# Editing a minibinder along the edge of a DUF4279 sheet

The surface covered by this minibinder centred on an exposed β-strand, flanked by a helix and loops, in a DUF4279 domain-containing protein from Zooshikella ganghwensis. Such a strand offers backbone hydrogen bonds to a partner that lies alongside it. All structures and binding effects described here were computed, not measured.

Target sequence: MSCILRISGEDFDVDLCVEGKDVEFSNIYRKGDPRYPASKPNGPKLEHSGLSVEVSSADFSDMNQQLEDAIDFLNKSSGLIRELVKFKGVEYALLDFGVETKPPFWASYTFPPKLAYLAGELGLGLCVSTYPVDEDE

Starting binder, 81 residues: DVYEELEEEYEEENGYLKIESRFYREDGRYYANIEVYSFVETPDGKWVPIIIRIFLRSKSRARLYRIYREVVREIIREYLR

Backbone model:
């Protein structure tokens, strides 16, 4: 998953939110669960509950395709997005674009004006997450 | 395990930039998670949060820090431009 819609909040009842919806959520997590359940089951706890929806499965090197998929998703799923964003307890709502980068530089990314407009209309923030491609260590 | 956390913040009348960084070591490798926060205002007066997450890794702590410094320098330079 290269582009993800992320919805979360400290007092967000994620289980109530997803109940009965005919939508595949790619991740669901709950406030109070261990942040690192396998390695540190008694360590820090999650401070928010949240969910994720896949927006694009395009390659991390293909930002243009992710942007096209995101615009298409916002246009086709605006009703679902508004429902999720306005759900009680939601504090954060983001489109998160995953991209690859090469050390020591990162690429410049420009959001099309149409995407920024749609995100603002729907109450979404925009996030880019960059991941290293090379194991040059 | 997290071994260092850094925060830098720049506020201006019509701009905002915050950089939060976490450094951790796991399985013989060094990692940095850099989160950059800003926002843009749409023409209809809504604020859109802009977040950049930069994940770095290296087997060398010194190399990780050199890459980190370059990344942060470029972010600040673009903001002050």
């Amino acid at each position: 998953m290269s582009c993800i819609l992320r919805i979360s909040g400290e007092d967000f009842d994620v289980d109530l939110c997803v109940e009965g919806k005919d939508v595949e959520f790619s991740n669901i997590y709950r406030k109070g669960d261990p942040r690192y359940p396998a390695s540190k089951p008694n360590g820090p706890k999650l401070e928010h509950s949240g969910l994720s929806v896949e927006v694009s499965s395009a390659d991390f090197s293909d930002m243009n395709q992710q942007l096209e998929d995101a615009i298409d998703f916002l246009n086709k799923s605006s009703g679902l997005i508004r429902e999720l964003v306005k759900f009680k307890g939601v504090e954060y709502a983001l489109l998160d674009f995953g991209v690859e980068t090469k050390p020591p530089f990162w690429a410049s990314y420009t959001f099309p004006p149409k995407l920024a407009y749609l995100a603002g209309e729907l109450g979404l923030g925009l996030c880019v997450s960059t991941y290293p491609v090379d194991e040059d260590e | 395990d997290v071994y260092e956390e850094l925060e830098e913040e720049y506020e201006e009348e019509n701009g905002y930039l915050k950089i939060e960084s976490r450094f951790y070591r796991e399985d013989g490798r060094y990692y940095a998670n850099i989160e950059v926060y800003s926002f843009v205002e749409t023409p209809d007066g809504k604020w859109v949060p802009i977040i950049i997450r930069i994940f770095l890794r290296s087997k060398s702590r010194a190399r990780l820090y050199r890459i980190y410094r370059e990344v942060v320098r470029e972010i600040i330079r673009e903001y002050l431009r």

In the starting model, the binder's fourth strand paired with the target, using Pro49, Ile51, Arg53 and Phe55 to make backbone hydrogen bonds with target Leu126, Val128 and Thr130. Each variant was made from, and compared with, the parent sequence, meaning the best design up to that point.

## 1. R57K+K59N

Binder Arg57, on the pairing strand, touched target Pro132 and formed a salt bridge with Glu135, while Lys59 in the binder's next loop contacted target Glu137. The edits were predicted to be neutral and were not kept. Lys57 lay against target Pro132 and Asp134, and Asn59 had no stable partner. Salt bridges to the target's acidic tail disappeared, suggesting that they contributed little.

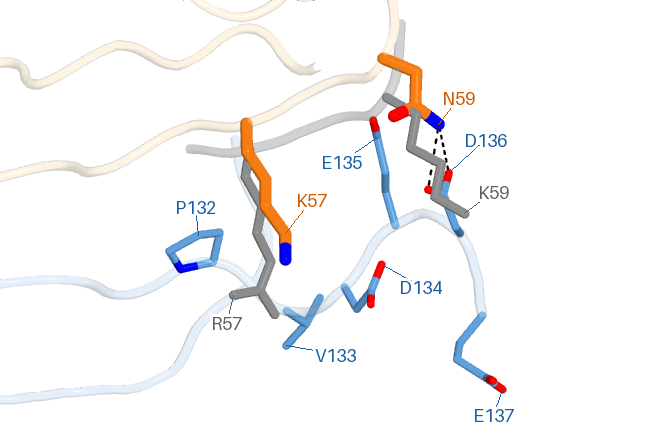
R57K+K59N beside target Pro132 through Glu137, with old side chains in gray, new ones in orange and target residues in blue. Each close-up shows one of several predicted models, with close polar atoms joined by dashes; the description keeps to bonds found in a majority of the models.

## 2. T42L+K46R

Thr42, on the binder's third strand, only grazed Ala116 of the target helix, and binder Lys46, on the pairing strand, rested against target Gly120. Predicted affinity rose, and both edits entered the parent sequence. Leu42 settled onto Ala116, while Arg46 reached both Gly120 and Glu121. Leucine plausibly covered alanine's methyl group better than the shorter, polar threonine, although this variant alone could not separate the edits.

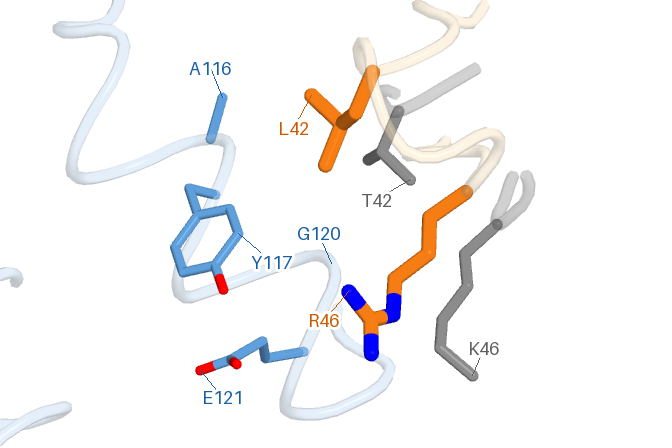
T42L+K46R with target Ala116, Tyr117, Gly120 and Glu121.

## 3. I51F+E74A

Binder Ile51 paired with the target backbone and touched Cys127; Glu74, on the binder's helix, brushed target Trp106. The predicted effect was negative, so neither edit stayed. Phe51 preserved the pairing and added target Tyr92 and Leu94, but Ala74 made no lasting contact, and binder Arg53 lost a hydrogen bond to target Thr130. Either the bulky ring or the missing glutamate could have been responsible.

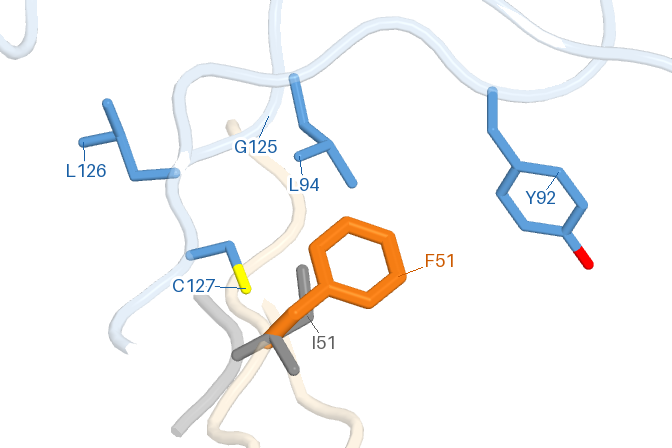
I51F among target Tyr92, Leu94 and Cys127.

## 4. V48N+I50A

Val48 and Ile50, on the same face of the binder's pairing strand, both leaned on target Leu126. Predicted affinity fell sharply, and the variant was discarded. The binder could not be placed reliably, leaving no new contacts to interpret. Making one side chain polar and shortening the other probably stripped hydrophobic cover from Leu126.

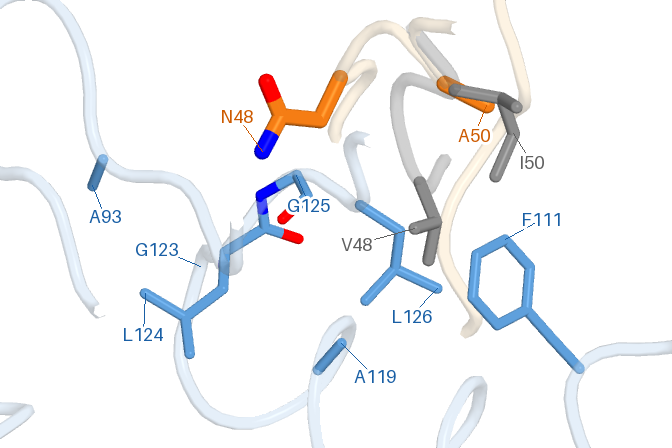
V48N+I50A laid onto the parent's pose, near target Phe111, Ala119 and Leu126.

## 5. V48L

Here binder Val48, a neighbour of target Leu126, grew by one carbon. The edit was predicted to be strongly deleterious and was dropped. Leu48 lost Leu126 and merely skimmed target Ala119, Gly120, Leu124 and Gly125, while binder Arg46 came away from Gly120. Hydrophobicity alone seemed insufficient: valine's compact, β-branched shape probably suited both the strand and the space available.

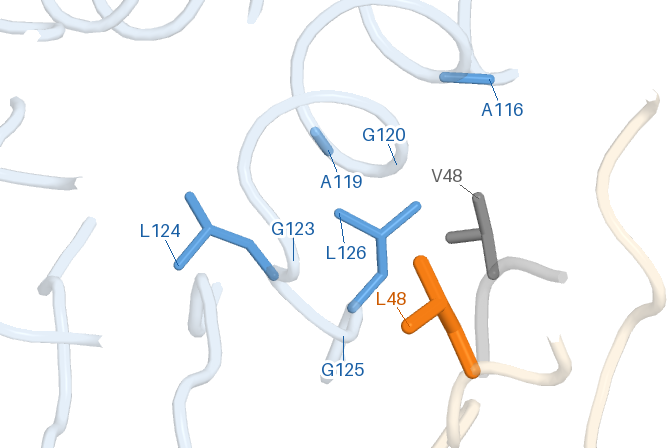
V48L near target Ala119, Gly120, Leu124, Gly125 and Leu126.

## 6. R46K

Binder Arg46, which lay across target Gly120 and Glu121, was returned to lysine. Predicted affinity was essentially unchanged, and the parent sequence kept arginine. Lys46 still touched Glu121, so either long, positive side chain appeared adequate. Because Leu42 remained in place, this pointed to T42L as the main source of the gain in variant 2.

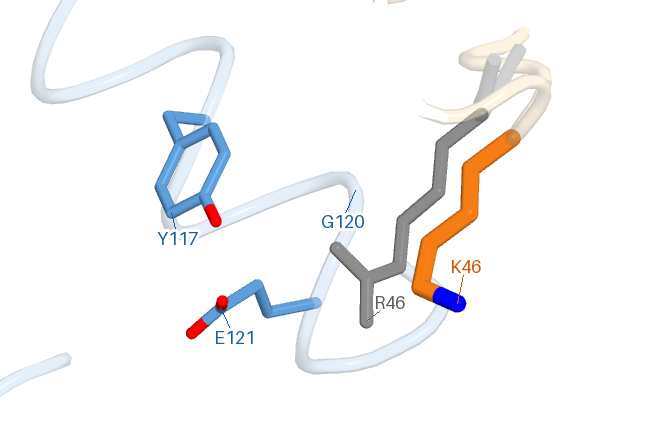
R46K beside target Tyr117, Gly120 and Glu121.

## 7. I75A

Ile75, on the binder's helix, had no persistent contact with the target. Trimming it to alanine was expected to help greatly, and the edit joined the parent sequence.

Ala75 had no such contact either, but others shifted. Binder Arg46 gained a hydrogen bond to the backbone of target Gly120, Ile51 met target Leu94, and Ile52 met target Ala107, while Ile67 left target Pro103. Alanine is small and favors helices, so it may have let the binder's helix and sheet settle differently against the target.

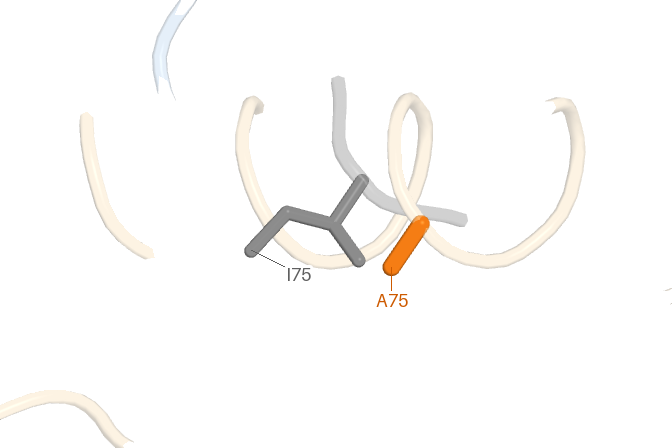
I75A, with no target residue close enough to be drawn.

## 8. R53K+R81G

Binder Arg53 lay over target Cys127 and Ser129, close to the like charge of target Arg6. Arg81, the binder's last residue, had no regular target partner. Together the edits were predicted to be deleterious, and both were left behind. Lys53 retained the strand contacts without the close approach to Arg6, yet binder Leu56 and Ile67 lost target Trp106. Those distant losses may have outweighed any relief from repulsion, though neither edit could be singled out.

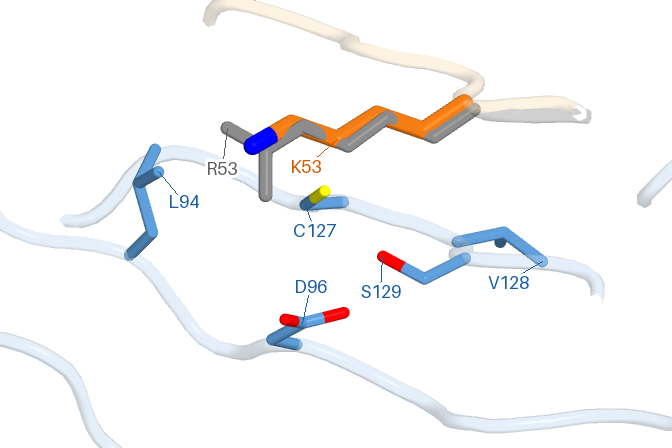
R53K with target Leu94, Asp96, Cys127 and Ser129.

## 9. S58D

Ser58 ended the binder's pairing strand without engaging the target. With aspartate there, predicted affinity fell, so serine stayed. Asp58 found no partner either, and binder Leu56 and Ile67 moved from target Trp106 to Phe105. A negative charge near the acidic tail may have been unfavorable, but no direct contact established the cause.

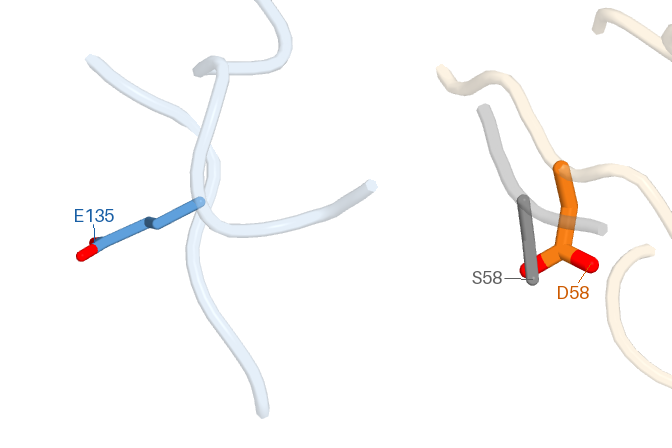
S58D near target Glu135.

## 10. I52V

Ile52, midway along the binder's pairing strand, nestled among target Ala107, Tyr109 and Val128. Shortening it to valine was expected to hurt, and the edit was not retained. Val52 lost all three partners and touched target Trp106 instead, while binder Leu56, Ile67 and Glu70 lost their contacts with that tryptophan. Isoleucine's extra carbon probably helped fill the space between the target's loop and strand.

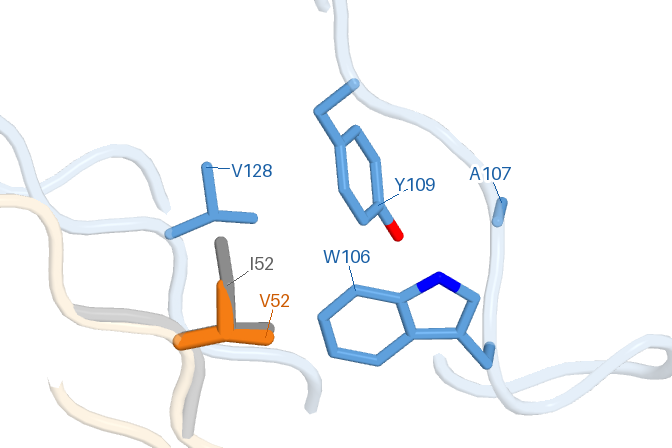
I52V among target Trp106, Ala107, Tyr109 and Val128.

## 11. I50V+I67W

Binder Ile50 touched target Phe111 and Leu126, and Ile67, on the binder's helix, touched target Trp106. The pair had a negative predicted effect and was set aside. Val50 kept only Phe111, while Trp67 lay against target Phe105 and Asp136 instead of Trp106. Lost reach at one position and excess bulk at the other were both plausible causes.

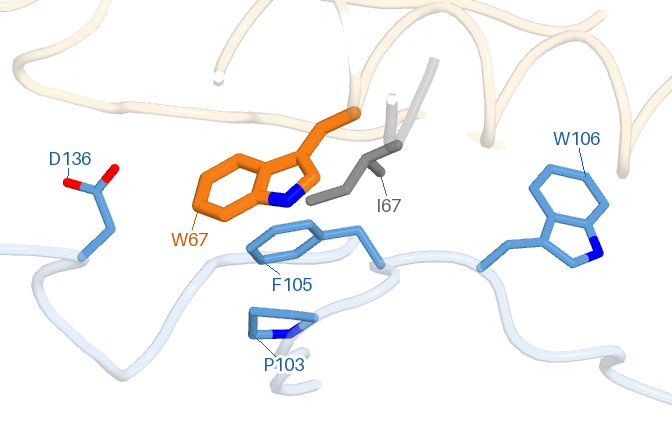
I67W with target Pro103, Phe105, Trp106 and Asp136.

## 12. R57Y

Binder Arg57, near the end of the pairing strand, rested on target Pro132. Predicted affinity fell with tyrosine, leaving the parent sequence unchanged. Tyr57 kept Pro132 and added target Glu135, but packing around target Trp106 was rearranged. Since lysine had been tolerated in variant 1, this position may have preferred a flexible, positive side chain near the acidic tail.

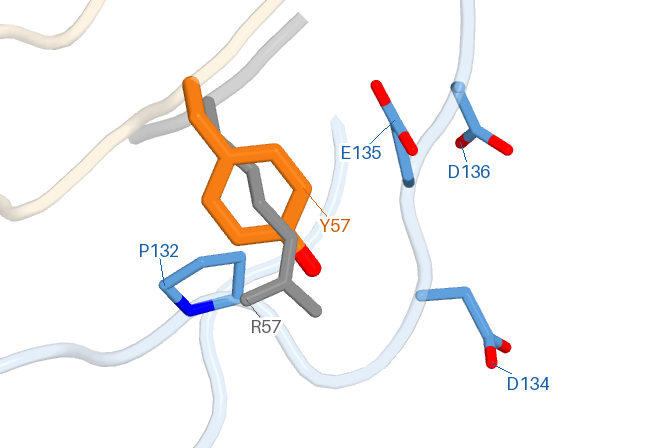
R57Y beside target Pro132, Asp134, Glu135 and Asp136.

## 13. L42F+P43L

Binder Leu42 covered target Ala116, while the adjacent loop residue, Pro43, had no consistent target contact. The predicted effect was strongly negative, and the variant was rejected. Phe42 still touched Ala116, but binder Ile50 lost target Phe111, and Ile52 lost target Ala107 and Tyr109. The larger ring might have displaced the strand, or removing proline might have loosened the loop leading into it.

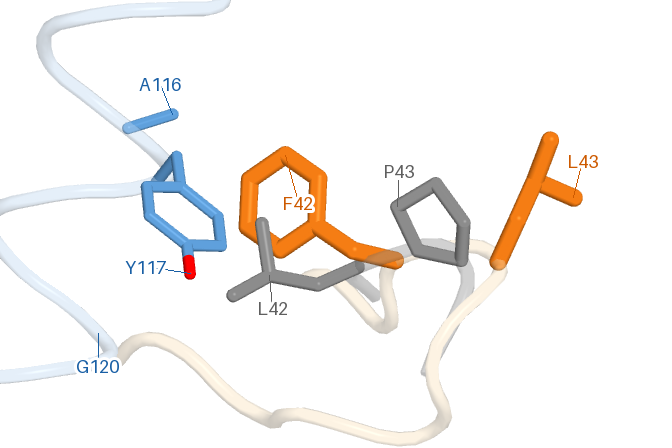
L42F+P43L near target Ala116, Tyr117 and Gly120.

## 14. N33D

Asn33, on the binder's third strand, made no sustained target contact. Its replacement by aspartate was predicted to be deleterious and was not adopted. Asp33 also stayed clear of the target, although binder Ile52 lost target Ala107 and Ile54 lost target Trp106. The contacts did not explain how the edit caused these shifts; aspartate's low preference for β-strands was one possibility.

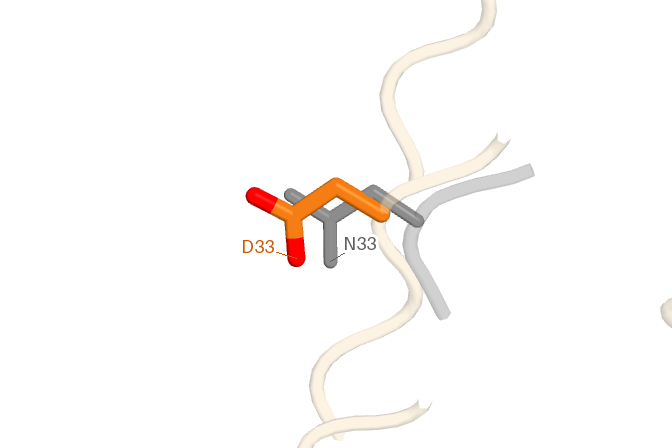
N33D, with no target residue near enough to show.

## 15. I67W

Binder Ile67, in contact with target Trp106, became tryptophan again, this time with Ile50 intact. Predicted affinity fell, and isoleucine remained. Trp67 moved onto target Phe105, and binder Leu56 and Glu70 lost Trp106, as in variant 11. The large ring was thus unfavorable by itself, probably because it disturbed the fit around the target's tryptophan. The separate effect of I50V remained unknown.

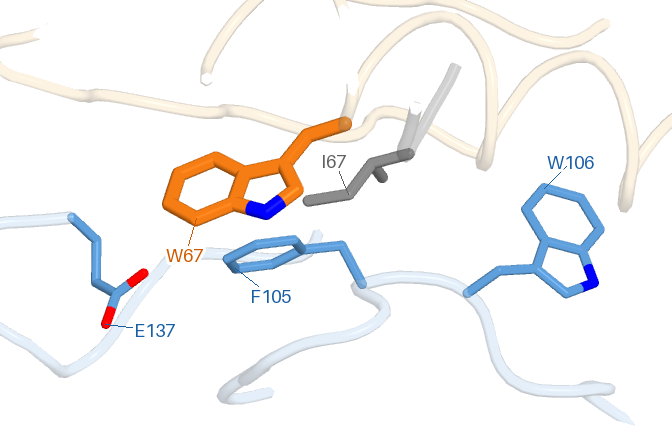
I67W with target Phe105, Trp106 and Glu137.

## 16. I54V

Binder Ile54 reached from the pairing strand to target Trp106. The edit to valine was expected to hurt and was not carried forward. Val54 made only glancing contact with Trp106 and Thr130, and binder Glu70 lost its hydrogen bond to Trp106. As at position 52, removing one carbon seemed enough to loosen the packing.

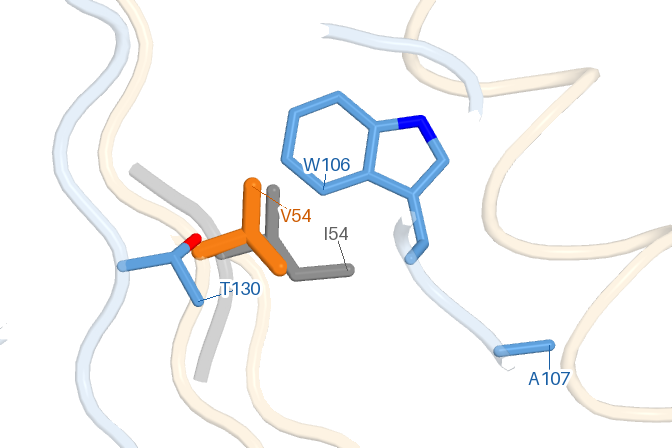
I54V beside target Trp106, Ala107 and Thr130.

## The resulting design

The best design was variant 7, which carried T42L+K46R+I75A. Its predicted affinity was far above that of the starting binder, and its interface was modelled with confidence.

Final sequence: DVYEELEEEYEEENGYLKIESRFYREDGRYYANIEVYSFVELPDGRWVPIIIRIFLRSKSRARLYRIYREVVREAIREYLR

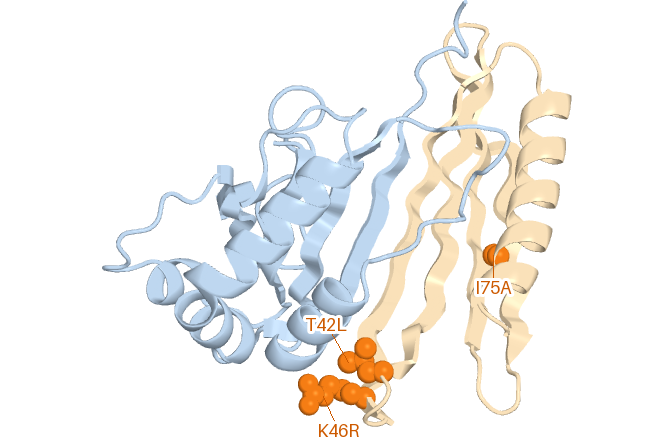
The final complex, with the target in pale blue, the binder in pale orange and the side chains changed by T42L+K46R+I75A as orange spheres.

## What this target wants from a binder

The predictions favored a binder strand whose backbone, at positions 49, 51, 53 and 55, paired with target Leu126, Val128 and Thr130. Alternating with those positions, they favored β-branched hydrophobic side chains of a particular size: Val48 and Ile50 against target Leu126, Ile52 among target Ala107, Tyr109 and Val128, and Ile54 against target Trp106.

That tryptophan formed a second centre of the interface, with binder Leu56, Ile67 and Val71 supplying further nonpolar cover and Glu70 and Glu74 supplying hydrogen bonds. Nearby, binder position 75 did much better with alanine than isoleucine, despite lacking a stable target contact. At the target helix, the models favored leucine at binder position 42 and accepted arginine or lysine at 46. Salt bridges to the acidic tail appeared dispensable.

The predictions argued against leucine at binder position 48, valine at 52 or 54, aromatic rings at 57 or 67, and aspartate at 33 or 58. Many unfavorable variants gained new contacts while losing established ones at target Trp106 and Ala107, so the models favored preserving the fit around that loop over simply touching more of the target.